Researcher: What stands out on this target is a histidine, exposed on a helix with arginines and serines as near neighbours. The protein is a response regulator from Larkinella, and the sequence may cover only one domain of it. Its sequence is: MKLPNAQQFGKADLSVRVLIVEDNFINQTFLSTLLRKYGIPSIVVSNGLEAVNFLKTQTVDLVLMDIQMPVMDGLTATQQIRQQLGLQIPVVAVTSNPEFDARPRCQEAGMDDFLAKPIQKKQLEGILERFLLLKATKPPIVDQSYLREITGDDNELIGELITFFKSELPINRQALFEAIEHNKRDQFDHLAHRFRSSLNSVAMLDIAAGLKKLEKNPALTNEEIHNQLTLLFNEIVAGLQSLEEFIKK
The binder is a 63-residue minibinder with three helices, and the starting template is: MPFFSSKARYLFSLLYRFNEKYFDEFFKKNGGEVVKLLDGDDDDNEVVVITQFIKFIREKRKQ

Modelled complex:
């Protein structure tokens, strides 16, 4: 039997989820943020004991297991997952020293692959492709699930983010268009680079990627940049309407 | 204090303008890791820092 091709695996597969086992809050956030860009929900626990306890009653399709953690390390946790729970879920080691510390011991514990810290986007993508048959999907204009996650469904905090972004928007728009209209390409590149931070703050990640394509691009004329910038700001307006609708419920 | 990249300085200014009350505390607690993440020019790392700051505000408001 041939496996389904990658086109059958995607964002609509809501049963695909990942367990992140990591005690460092920044690493937890980095992994969960990258997984969300691929439409993959994740659960975060802080140690191996929590991971084993979670897997007693819940299923996931992949475990990202930090090796060195307090309470129960990742090798011990994986041994228990394999031997005591009898589960064959893919377990990928996350390690600061993959070349020296991990390979033989991780294989003996039952781990299936490695991610080196600091975790790089391409390495994670490779893991997702191997174990989840995932192919990249285009992120939405506004990732409403991301905003809900980071704010804890706090509509007041979401509203504050929207209000702040809206207060910054006219100045950034005026500066970007003025720079292009006066043929100030270095200034445009600088302002666009900065404005991507504002777009990221409200989860307009696709729009930020579109703006990045205009930066430092000698193949584009000022008229082409102006036209594409106009389209991007139309998308920003649509994204703001989506955000405001989101907090109304 | 090490020199911050131009983008890191702008992001810190943006976050500070968003919420002055919690930014200084957030940076005091997490600044070393945050600066290291922002050493590269990668929007994904910037999103991680923004996420951490928003979660920090959320947790402080619960107290």
């Amino acid at each position: 039997m041939k496996l389904p091709n990658a086109q059958q695996f995607g964002k609509a597969d809501l049963s695909v989820r990942v367990l992140i086992v990591e005690d460092n809050f920044i690493n937890q956030t980095f992994l969960s943020t990258l997984l969300r860009k691929y439409g993959i929900p994740s659960i975060v626990v802080s140690n191996g004991l929590e991971a084993v306890n979670f897997l007693k009653t819940q299923t996931v399709d992949l475990v990202l297991m930090d090796i060195q953690m307090p309470v129960m390390d990742g090798l011990t946790a994986t041994q228990q997952i394999r031997q005591q729970l009898g589960l064959q879920i893919p377990v990928v080691a996350v390690t600061s020293n993959p070349e020296f510390d991990a390979r033989p011991r991780c294989q003996e514990a039952g781990m299936d692959d490695f991610l080196a810290k600091p975790i790089q986007k391409k390495q994670l993508e490779g893991i997702l492709e191997r174990f989840l048959l995932l192919k990249a999907t285009k992120p939405p204009i506004v990732d409403q699930s991301y905003l809900r996650e980071i704010t804890g469904d706090d509509n007041e905090l979401i509203g504050e983010l929207i209000t702040f972004f809206k207060s910054e928007l006219p100045i950034n728009r005026q500066a970007l268009f003025e720079a292009i209209e006066h043929n100030k390409r270095d200034q445009f590149d600088h302002l666009a680079h900065r404005f991507r931070s504002s777009l990221n703050s409200v989860a307009m990640l696709d729009i930020a990627a579109g703006l990045k394509k205009l930066e430092k691009n000698p193949a584009l004329t000022n008229e082409e940049i102006h036209n594409q910038l106009t389209l991007l700001f139309n998308e920003i307006v649509a994204g703001l309407q989506s955000l405001e609708e989101f907090i109304k419920k | 204090m090490p020199f911050f990249s131009s983008k890191a300085r702008y992001l810190f200014s943006l976050l500070y303008r968003f919420n002055e009350k919690y930014f200084d505390e957030f940076f005091k607690k997490n600044g070393g890791e945050v600066v290291k993440l922002l050493d590269g020019d990668d929007d994904d790392n910037e999103v991680v820092v923004i996420t951490q700051f928003i979660k920090f505000i959320r947790e402080k408001r619960k107290q």
Where does that histidine sit relative to the binder?

Modeller: It is target His193, with target Arg194, Arg196 and Ser197 close by. Binder helices 1 and 3 cover this stretch. Binder Lys7 packs against His193, Asp43 pairs with target Arg196, and Leu14 and Phe18 rest on target Phe164. Further along helix 3, binder Asp44 pairs with target Lys37 and Lys121, and Gln52 meets target Phe25, Ile26 and Thr29. Structures and binding effects here are all computed; they may be plausible, but nothing has been measured.

Researcher: First step, all on helix 3: glutamate 46 to proline, glutamine 52 to glycine and isoleucine 54 to tyrosine. Do these mutations weaken binding?

Modeller: Yes, by a large margin in the predictions, so the template stays. Glu46 hydrogen-bonds target Ser197 and Asn200, Gln52 grips the Phe25 to Thr29 stretch, and Ile54 packs on target Ile150, Thr151 and Leu161. The triple mutant has no reliable predicted placement, so there are no new contacts to compare. Proline and glycine both tend to disturb helices, which may contribute, but the three can't be separated.

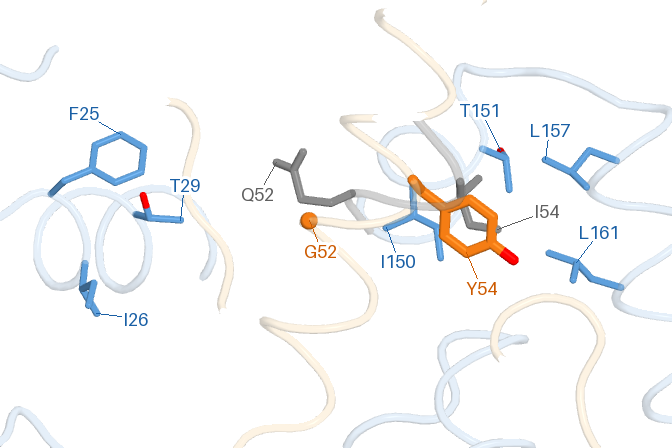
Isoleucine 54 to tyrosine and glutamine 52 to glycine, near target Phe25, Thr29, Ile150 and Leu161; old side chains are gray, new ones orange and target residues blue. Here and below, any dashes link polar atoms that lie close in one sampled model; the text follows the consensus of the predictions, so the two can differ.

Researcher: Next, glutamine 52 to methionine alone. True or false: it would cost the binder some of its binding to the target.

Modeller: False; predicted binding is retained, about level with the template, which stays. Gln52 hydrogen-bonds the backbone of target Phe25 and the side chain of Thr29, and also packs on Phe25, Ile26 and Thr29. Met52 keeps only the packing on Phe25. Its nonpolar side chain probably suits that aromatic ring well enough to offset the lost polar contacts.

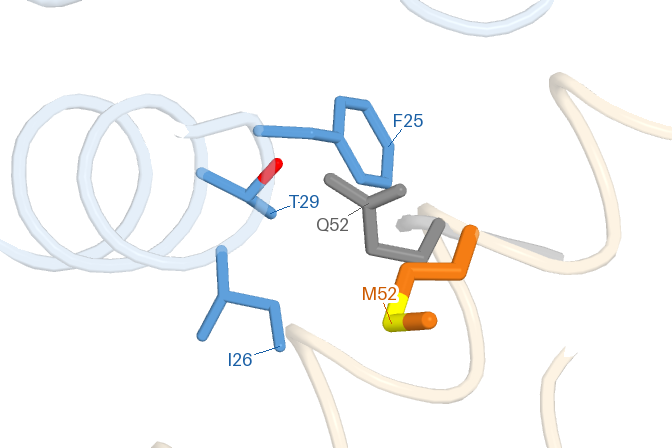
Glutamine 52 to methionine, beside target Phe25, Ile26 and Thr29.

Researcher: Now one mutation per helix: leucine 14 to phenylalanine, asparagine 30 to tyrosine and valine 47 to leucine. How would they change the binder's engagement with the target?

Modeller: They are predicted to strengthen it, plainly, and the triple mutant becomes the template. Leu14 touches target Phe164 and Ser197; Phe14 keeps both and adds Ser198 and Ser201. Asn30 has no steady contact, while Tyr30 packs on target Phe25. Leu47 keeps Asn200 but trades Tyr146 for Thr33 and Lys37. Elsewhere, Asp43 gains a salt bridge to target Lys212 and Glu46 a hydrogen bond to His193, while Lys7 lets go of His193. Larger nonpolar side chains probably bury more surface here, though the step doesn't say which of the three matters most.

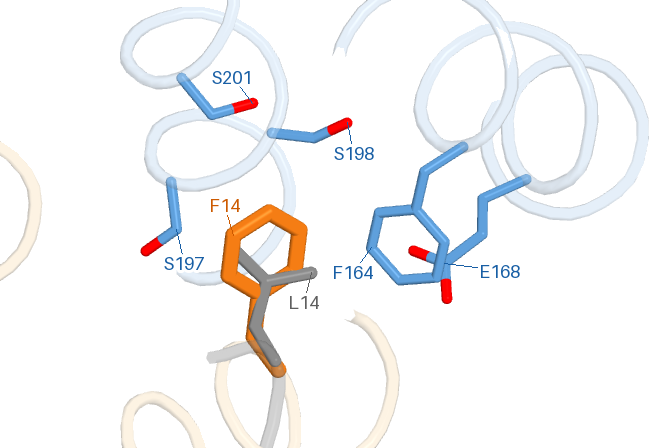
Leucine 14 to phenylalanine, against target Phe164, Ser197, Ser198 and Ser201.

Researcher: Lysine 62 to arginine, near the end of helix 3. Would this variant bind the target less well than the template?

Modeller: No, about as well, by prediction, and the template is kept. Neither Lys62 nor Arg62 holds a steady target contact, and both carry a positive charge, so little change is unsurprising. Tyr30's contact with target Phe25 does drop out of this model, without a visible penalty.

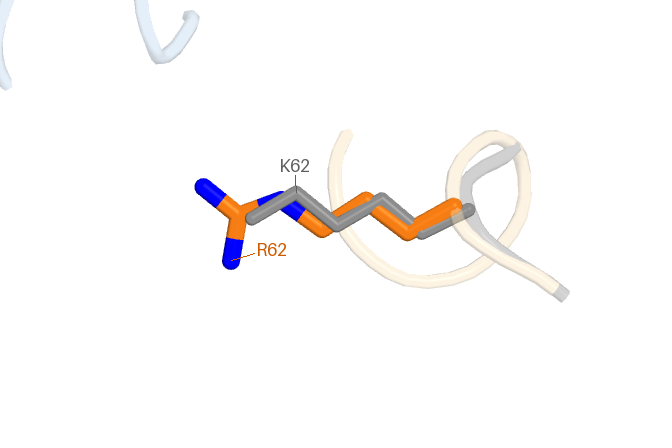
Lysine 62 to arginine, with no target residue close enough to be drawn.

Researcher: Back to the middle of helix 3: valine 48 to glycine, glutamine 52 to alanine and lysine 55 to phenylalanine. Describe the change in predicted affinity.

Modeller: Predicted affinity falls, so the template stands. Val48 packs on target Thr29, Phe30 and Thr33, and Gly48 reaches none of them. Ala52 loses the packing on Phe25 and Ile26 and the hydrogen bond to Thr29. Lys55 packs on Phe25 and Ile150 and pairs with Glu149, whereas Phe55 only grazes Ile150. The likely reason is lost contact along this face, shared among three mutations.

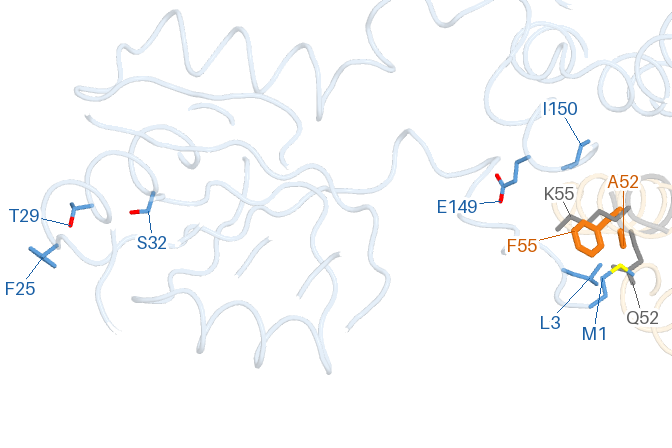
Lysine 55 to phenylalanine and glutamine 52 to alanine, near target Phe25, Thr29, Glu149 and Ile150.

Researcher: Tyrosine 10 to glutamine, tyrosine 30 to isoleucine and lysine 55 to isoleucine. Do they weaken binding?

Modeller: No, predicted binding looks unaffected, and the template doesn't change. Tyr10 packs on target Arg194. Gln10 keeps that, packs on His190 and hydrogen-bonds both His190 and His193. Against this, Ile30 loses Phe25, and Ile55 keeps Ile150 but gives up Phe25 and the salt bridge to Glu149. New polar contacts at one end may be balancing losses at the other.

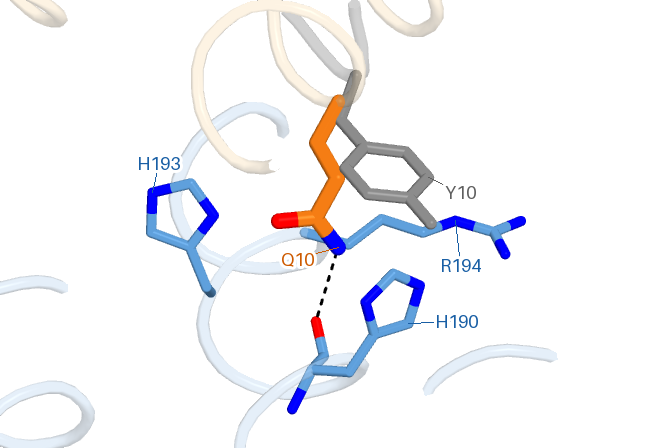
Tyrosine 10 to glutamine, near target His190, His193 and Arg194.

Researcher: True or false: phenylalanine 14 to isoleucine, aspartate 43 to asparagine and lysine 55 to glutamate would together cost the binder some of its binding to the target.

Modeller: True; a large loss is predicted, and the template remains. Phe14 covers target Phe164 and three serines, Asp43 pairs with Arg196 and Lys212, and Lys55 pairs with Glu149. The mutant has no dependable modelled position, so its contacts can't be read. On charge alone, Asn43 gives up an attraction and Glu55 would face a like charge, but the blame can't be divided.

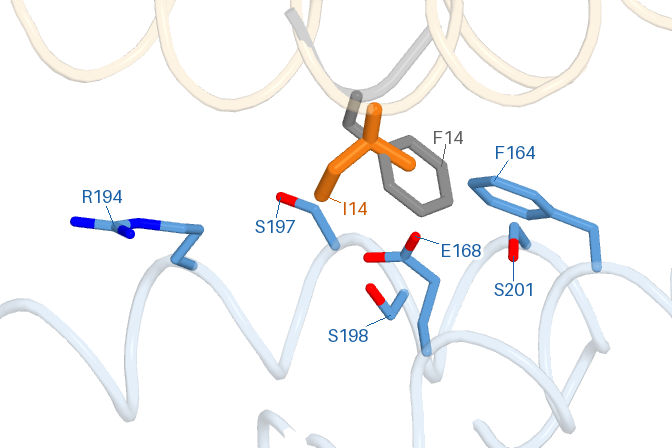
Phenylalanine 14 to isoleucine, near target Phe164, Ser197, Ser198 and Ser201.

Researcher: Phenylalanine 18 to leucine on helix 1, with aspartate 43 to leucine on helix 3. How would they change engagement?

Modeller: They are predicted to weaken it severely, and the template holds. Leu18 still packs on target Leu161 and Phe164 but drops Glu160. Leu43 has no steady contact, so the salt bridges to Arg196 and Lys212 vanish. Asp44's pairings with Lys37 and Lys121 go too, as does Tyr30's contact with Phe25. Losing negative charge opposite basic residues is a likely contributor, though Phe18 changed as well.

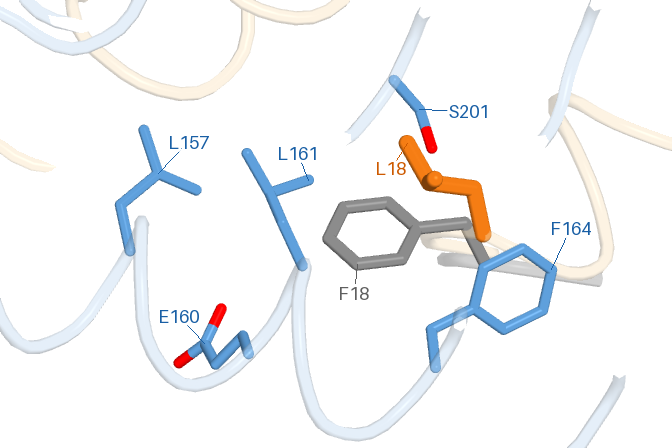
Phenylalanine 18 to leucine, near target Glu160, Leu161 and Phe164.

Researcher: Phenylalanine 18 to valine, aspartate 44 to glutamate and arginine 58 to histidine. Would this variant bind less well than the template?

Modeller: Yes, less well, the predictions say, so the template carries on. Val18 keeps target Phe164 but loses Glu160 and Leu161. Glu44 preserves both salt bridges, to Lys37 and Lys121. Arg58 hydrogen-bonds the backbone of Glu149 and packs on Thr151; His58 hydrogen-bonds the backbone of Thr151 instead and also packs on Gly152. The smaller side chain at 18 is the clearest loss of contact, but the step doesn't isolate it.

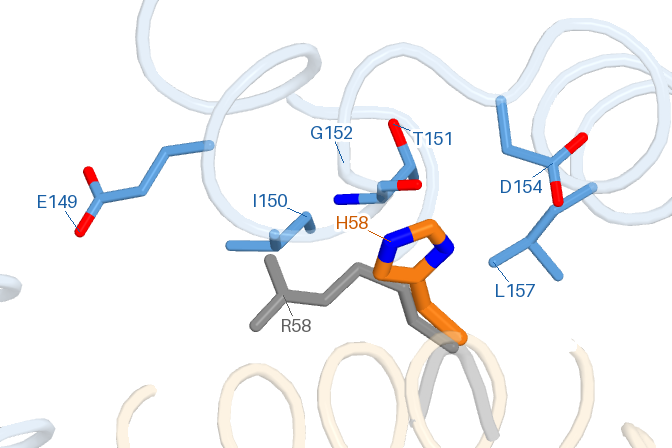
Arginine 58 to histidine, near target Glu149, Thr151 and Gly152.

Researcher: A single mutation on helix 2, leucine 37 to arginine. Describe the change in predicted affinity.

Modeller: Predicted affinity falls, and the template is unchanged. Leu37 only brushes target Ile26, while Arg37 packs on Phe30. Nearby, Val48 loses Thr29, Thr51 loses Tyr146 and Gln52 loses Phe25, against small gains such as Lys7 on His193. A positive charge is probably a poor fit beside nonpolar Ile26 and Phe30.

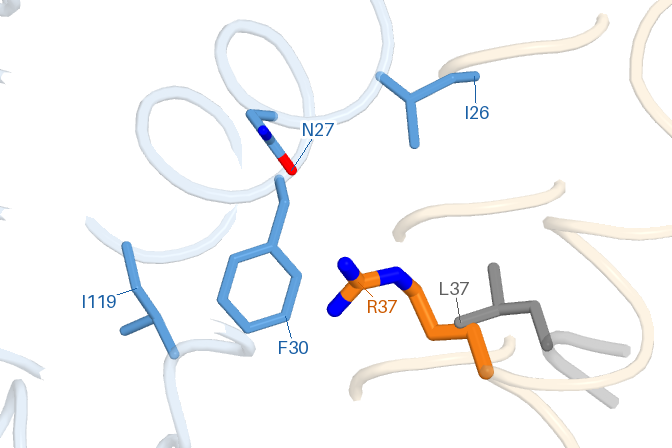
Leucine 37 to arginine, near target Ile26 and Phe30.

Researcher: Two on helix 1: serine 6 to glutamine and tyrosine 10 to aspartate. Do they weaken binding?

Modeller: No, they are predicted to strengthen it, plainly, and the pair joins the template. Ser6 has no steady contact, whereas Gln6 packs on target His190. Position 10 rests on Arg194 before and after, but Asp10 brings a negative charge near that positive residue, which may help. How the gain splits between the two is unknown.

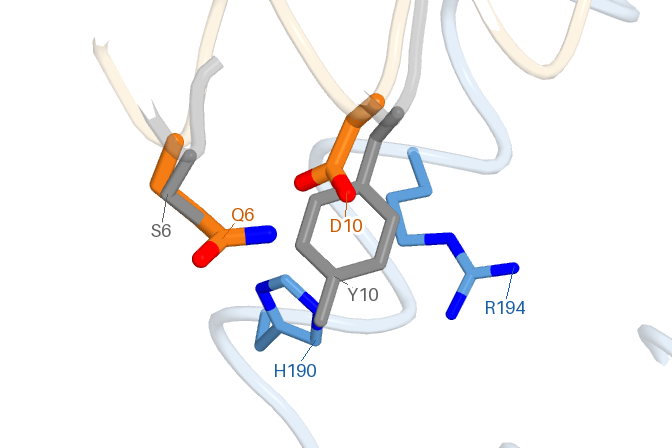
Tyrosine 10 to aspartate and serine 6 to glutamine, near target His190 and Arg194.

Researcher: True or false: phenylalanine 18 to serine, tyrosine 30 to tryptophan and arginine 58 to phenylalanine would cost the binder some of its binding.

Modeller: True; the predicted loss is large, and the template stays put. Ser18 keeps target Phe164 but loses Glu160 and Leu161. Trp30 no longer holds Phe25. Phe58 gives up the hydrogen bond to the Glu149 backbone, yet packs on Thr151, Gly152 and Asp154. A small polar serine is a likely misfit against Leu161 and Phe164, though the other two may contribute.

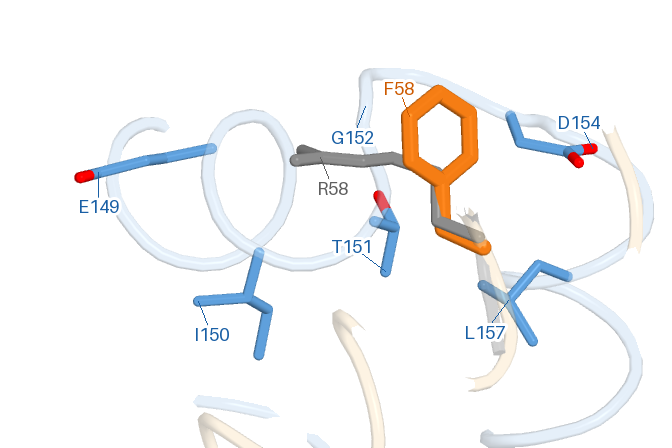
Arginine 58 to phenylalanine, near target Glu149, Thr151, Gly152 and Asp154.

Researcher: Aspartate 42 to tryptophan, in the loop before helix 3, and arginine 58 to leucine. How would engagement change?

Modeller: It is predicted to weaken, and the template is retained. Asp42 lies at the edge of target Lys121, while Trp42 packs on Gln120. Leu58 loses the hydrogen bond to the Glu149 backbone, keeps Thr151 and adds Asp154. Removing a negative charge near Lys121 may hurt, but the contacts give no firm answer.

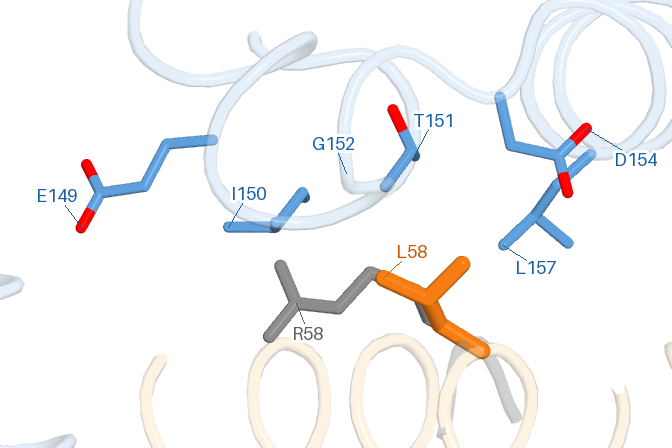
Arginine 58 to leucine, near target Glu149, Thr151 and Asp154.

Researcher: Leucine 37 to arginine again, now on the template carrying Gln6 and Asp10. Would it bind less well than that template?

Modeller: Yes, less well, by prediction, so the template is kept. Here neither Leu37 nor Arg37 has a steady target contact. The differences lie elsewhere: Tyr30 loses target Phe25, and Asp44 loses its salt bridges to Lys37 and Lys121. Contacts at position 37 itself don't explain the result, but its direction matches the earlier test.

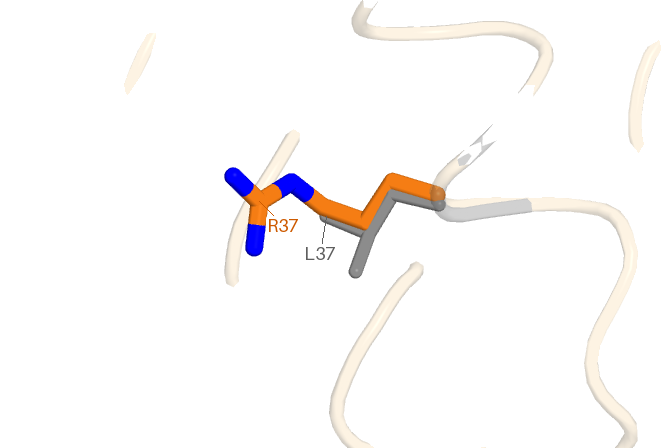
Leucine 37 to arginine on the newer template, with no target residue close enough to be drawn.

Researcher: Aspartate 43 to glutamine and aspartate 44 to tryptophan, side by side at the start of helix 3. Describe the change in predicted affinity.

Modeller: Predicted affinity falls, and the template stands. Gln43 still packs on target Lys212 but loses the salt bridges to Arg196 and Lys212. Trp44 has no steady contact, so those to Lys37 and Lys121 are gone. Losing two negative charges among four basic residues is the likely cause, without showing which aspartate counts for more.

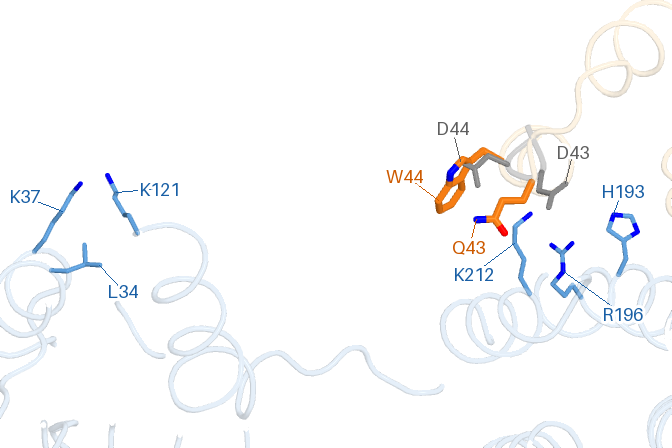
Aspartate 43 to glutamine and aspartate 44 to tryptophan, near target Lys37, Lys121, Arg196 and Lys212.

Researcher: Leucine 11 to lysine, alone on helix 1. Does it weaken binding?

Modeller: Yes, it is predicted to, and the template doesn't move. Leu11 just reaches target Ser197, and Lys11 just reaches His193. Around it, Gln6 loses His190, Asp10 loses Arg194 and Phe14 loses Ser197, while Ser13 gains a hydrogen bond to Arg194. Another positive charge near target Arg194 and Arg196 is probably unwelcome.

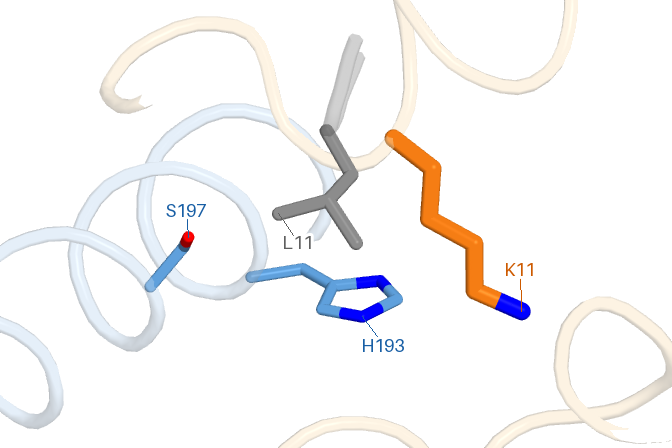
Leucine 11 to lysine, near target His193 and Ser197.

Researcher: True or false: leucine 11 to isoleucine, phenylalanine 14 to tyrosine and arginine 61 to glutamine would cost the binder some of its binding.

Modeller: True; a large loss is predicted, and the template remains. Ile11 touches Ser197 as lightly as leucine does. Tyr14 keeps all of Phe14's contacts and even adds a hydrogen bond to target Ser201. Gln61, however, loses the salt bridge to Glu160, and Asp44's salt bridges to Lys37 and Lys121 disappear as well. Lost charge pairing is the likelier reason, but the mutations came together.

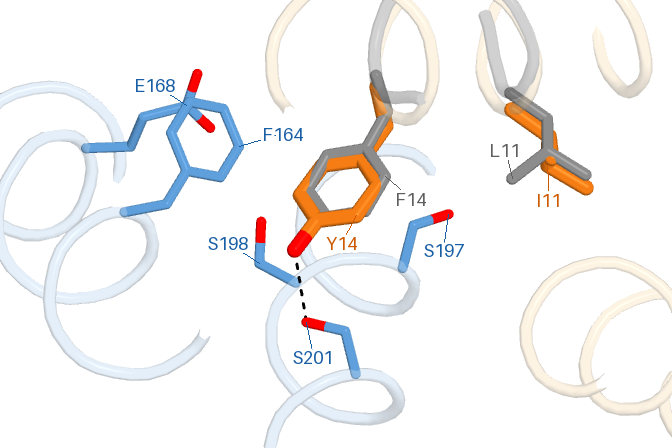
Phenylalanine 14 to tyrosine and leucine 11 to isoleucine, near target Phe164, Ser197, Ser198 and Ser201.

Researcher: Arginine 58 to alanine, by itself on helix 3. How would it change engagement?

Modeller: It is predicted to strengthen it, plainly, and Ala58 enters the template. Arg58 hydrogen-bonds the backbone of target Glu149 and packs on Thr151; Ala58 keeps only Thr151. The contacts don't explain a gain from doing less. They do suggest that the hydrogen bond wasn't essential.

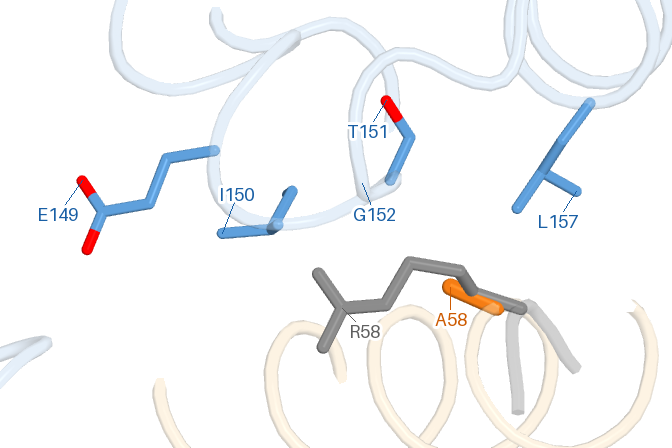
Arginine 58 to alanine, near target Glu149 and Thr151.

Researcher: Which design comes out best overall?

Modeller: This last template, predicted to bind far better than the start. It carries Gln6, Asp10, Phe14, Tyr30, Leu47 and Ala58, and its sequence is: MPFFSQKARDLFSFLYRFNEKYFDEFFKKYGGEVVKLLDGDDDDNELVVITQFIKFIAEKRKQ

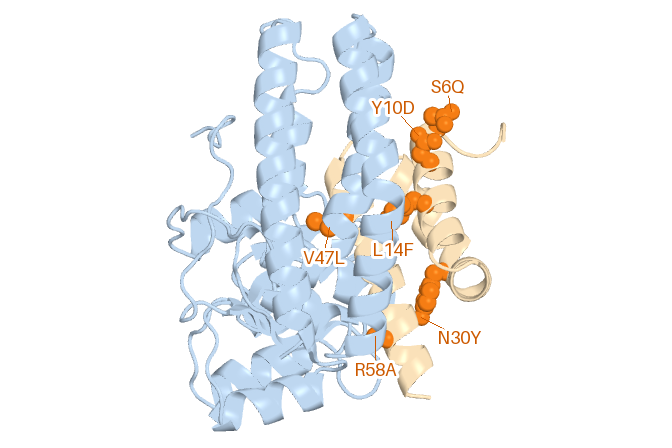
The whole final complex, with the target pale blue, the binder pale orange and the side chains that differ from the start shown as orange spheres.

Researcher: So what does this target want from a binder?

Modeller: The predictions favor a nonpolar helix 1 face, with aromatic residues at 14 and 18 against target Phe164 and its neighbours. Every replacement of Phe18 came in a losing set, though never alone. They favor negative charge at 43 and 44, facing Arg196, Lys212, Lys37 and Lys121; each set that removed charge there lost. Arg17 and Arg61 offer the reverse pairing, with target Glu168 and with Asp154, Glu156 and Glu160.

On helix 3, nonpolar side chains at 47, 48 and 54 suit the surface between Thr33 and Leu161. Position 52 tolerates methionine in place of glutamine, and position 58 favors a small alanine over arginine, the clearest single gain. At the histidine end, Gln6 and Asp10 are favored as a pair beside His190 and Arg194.

What to avoid, on these predictions, is added positive charge at 11 or 37, each tested alone. Proline or glycine within helix 3 is also a poor bet, though those appeared only in combinations.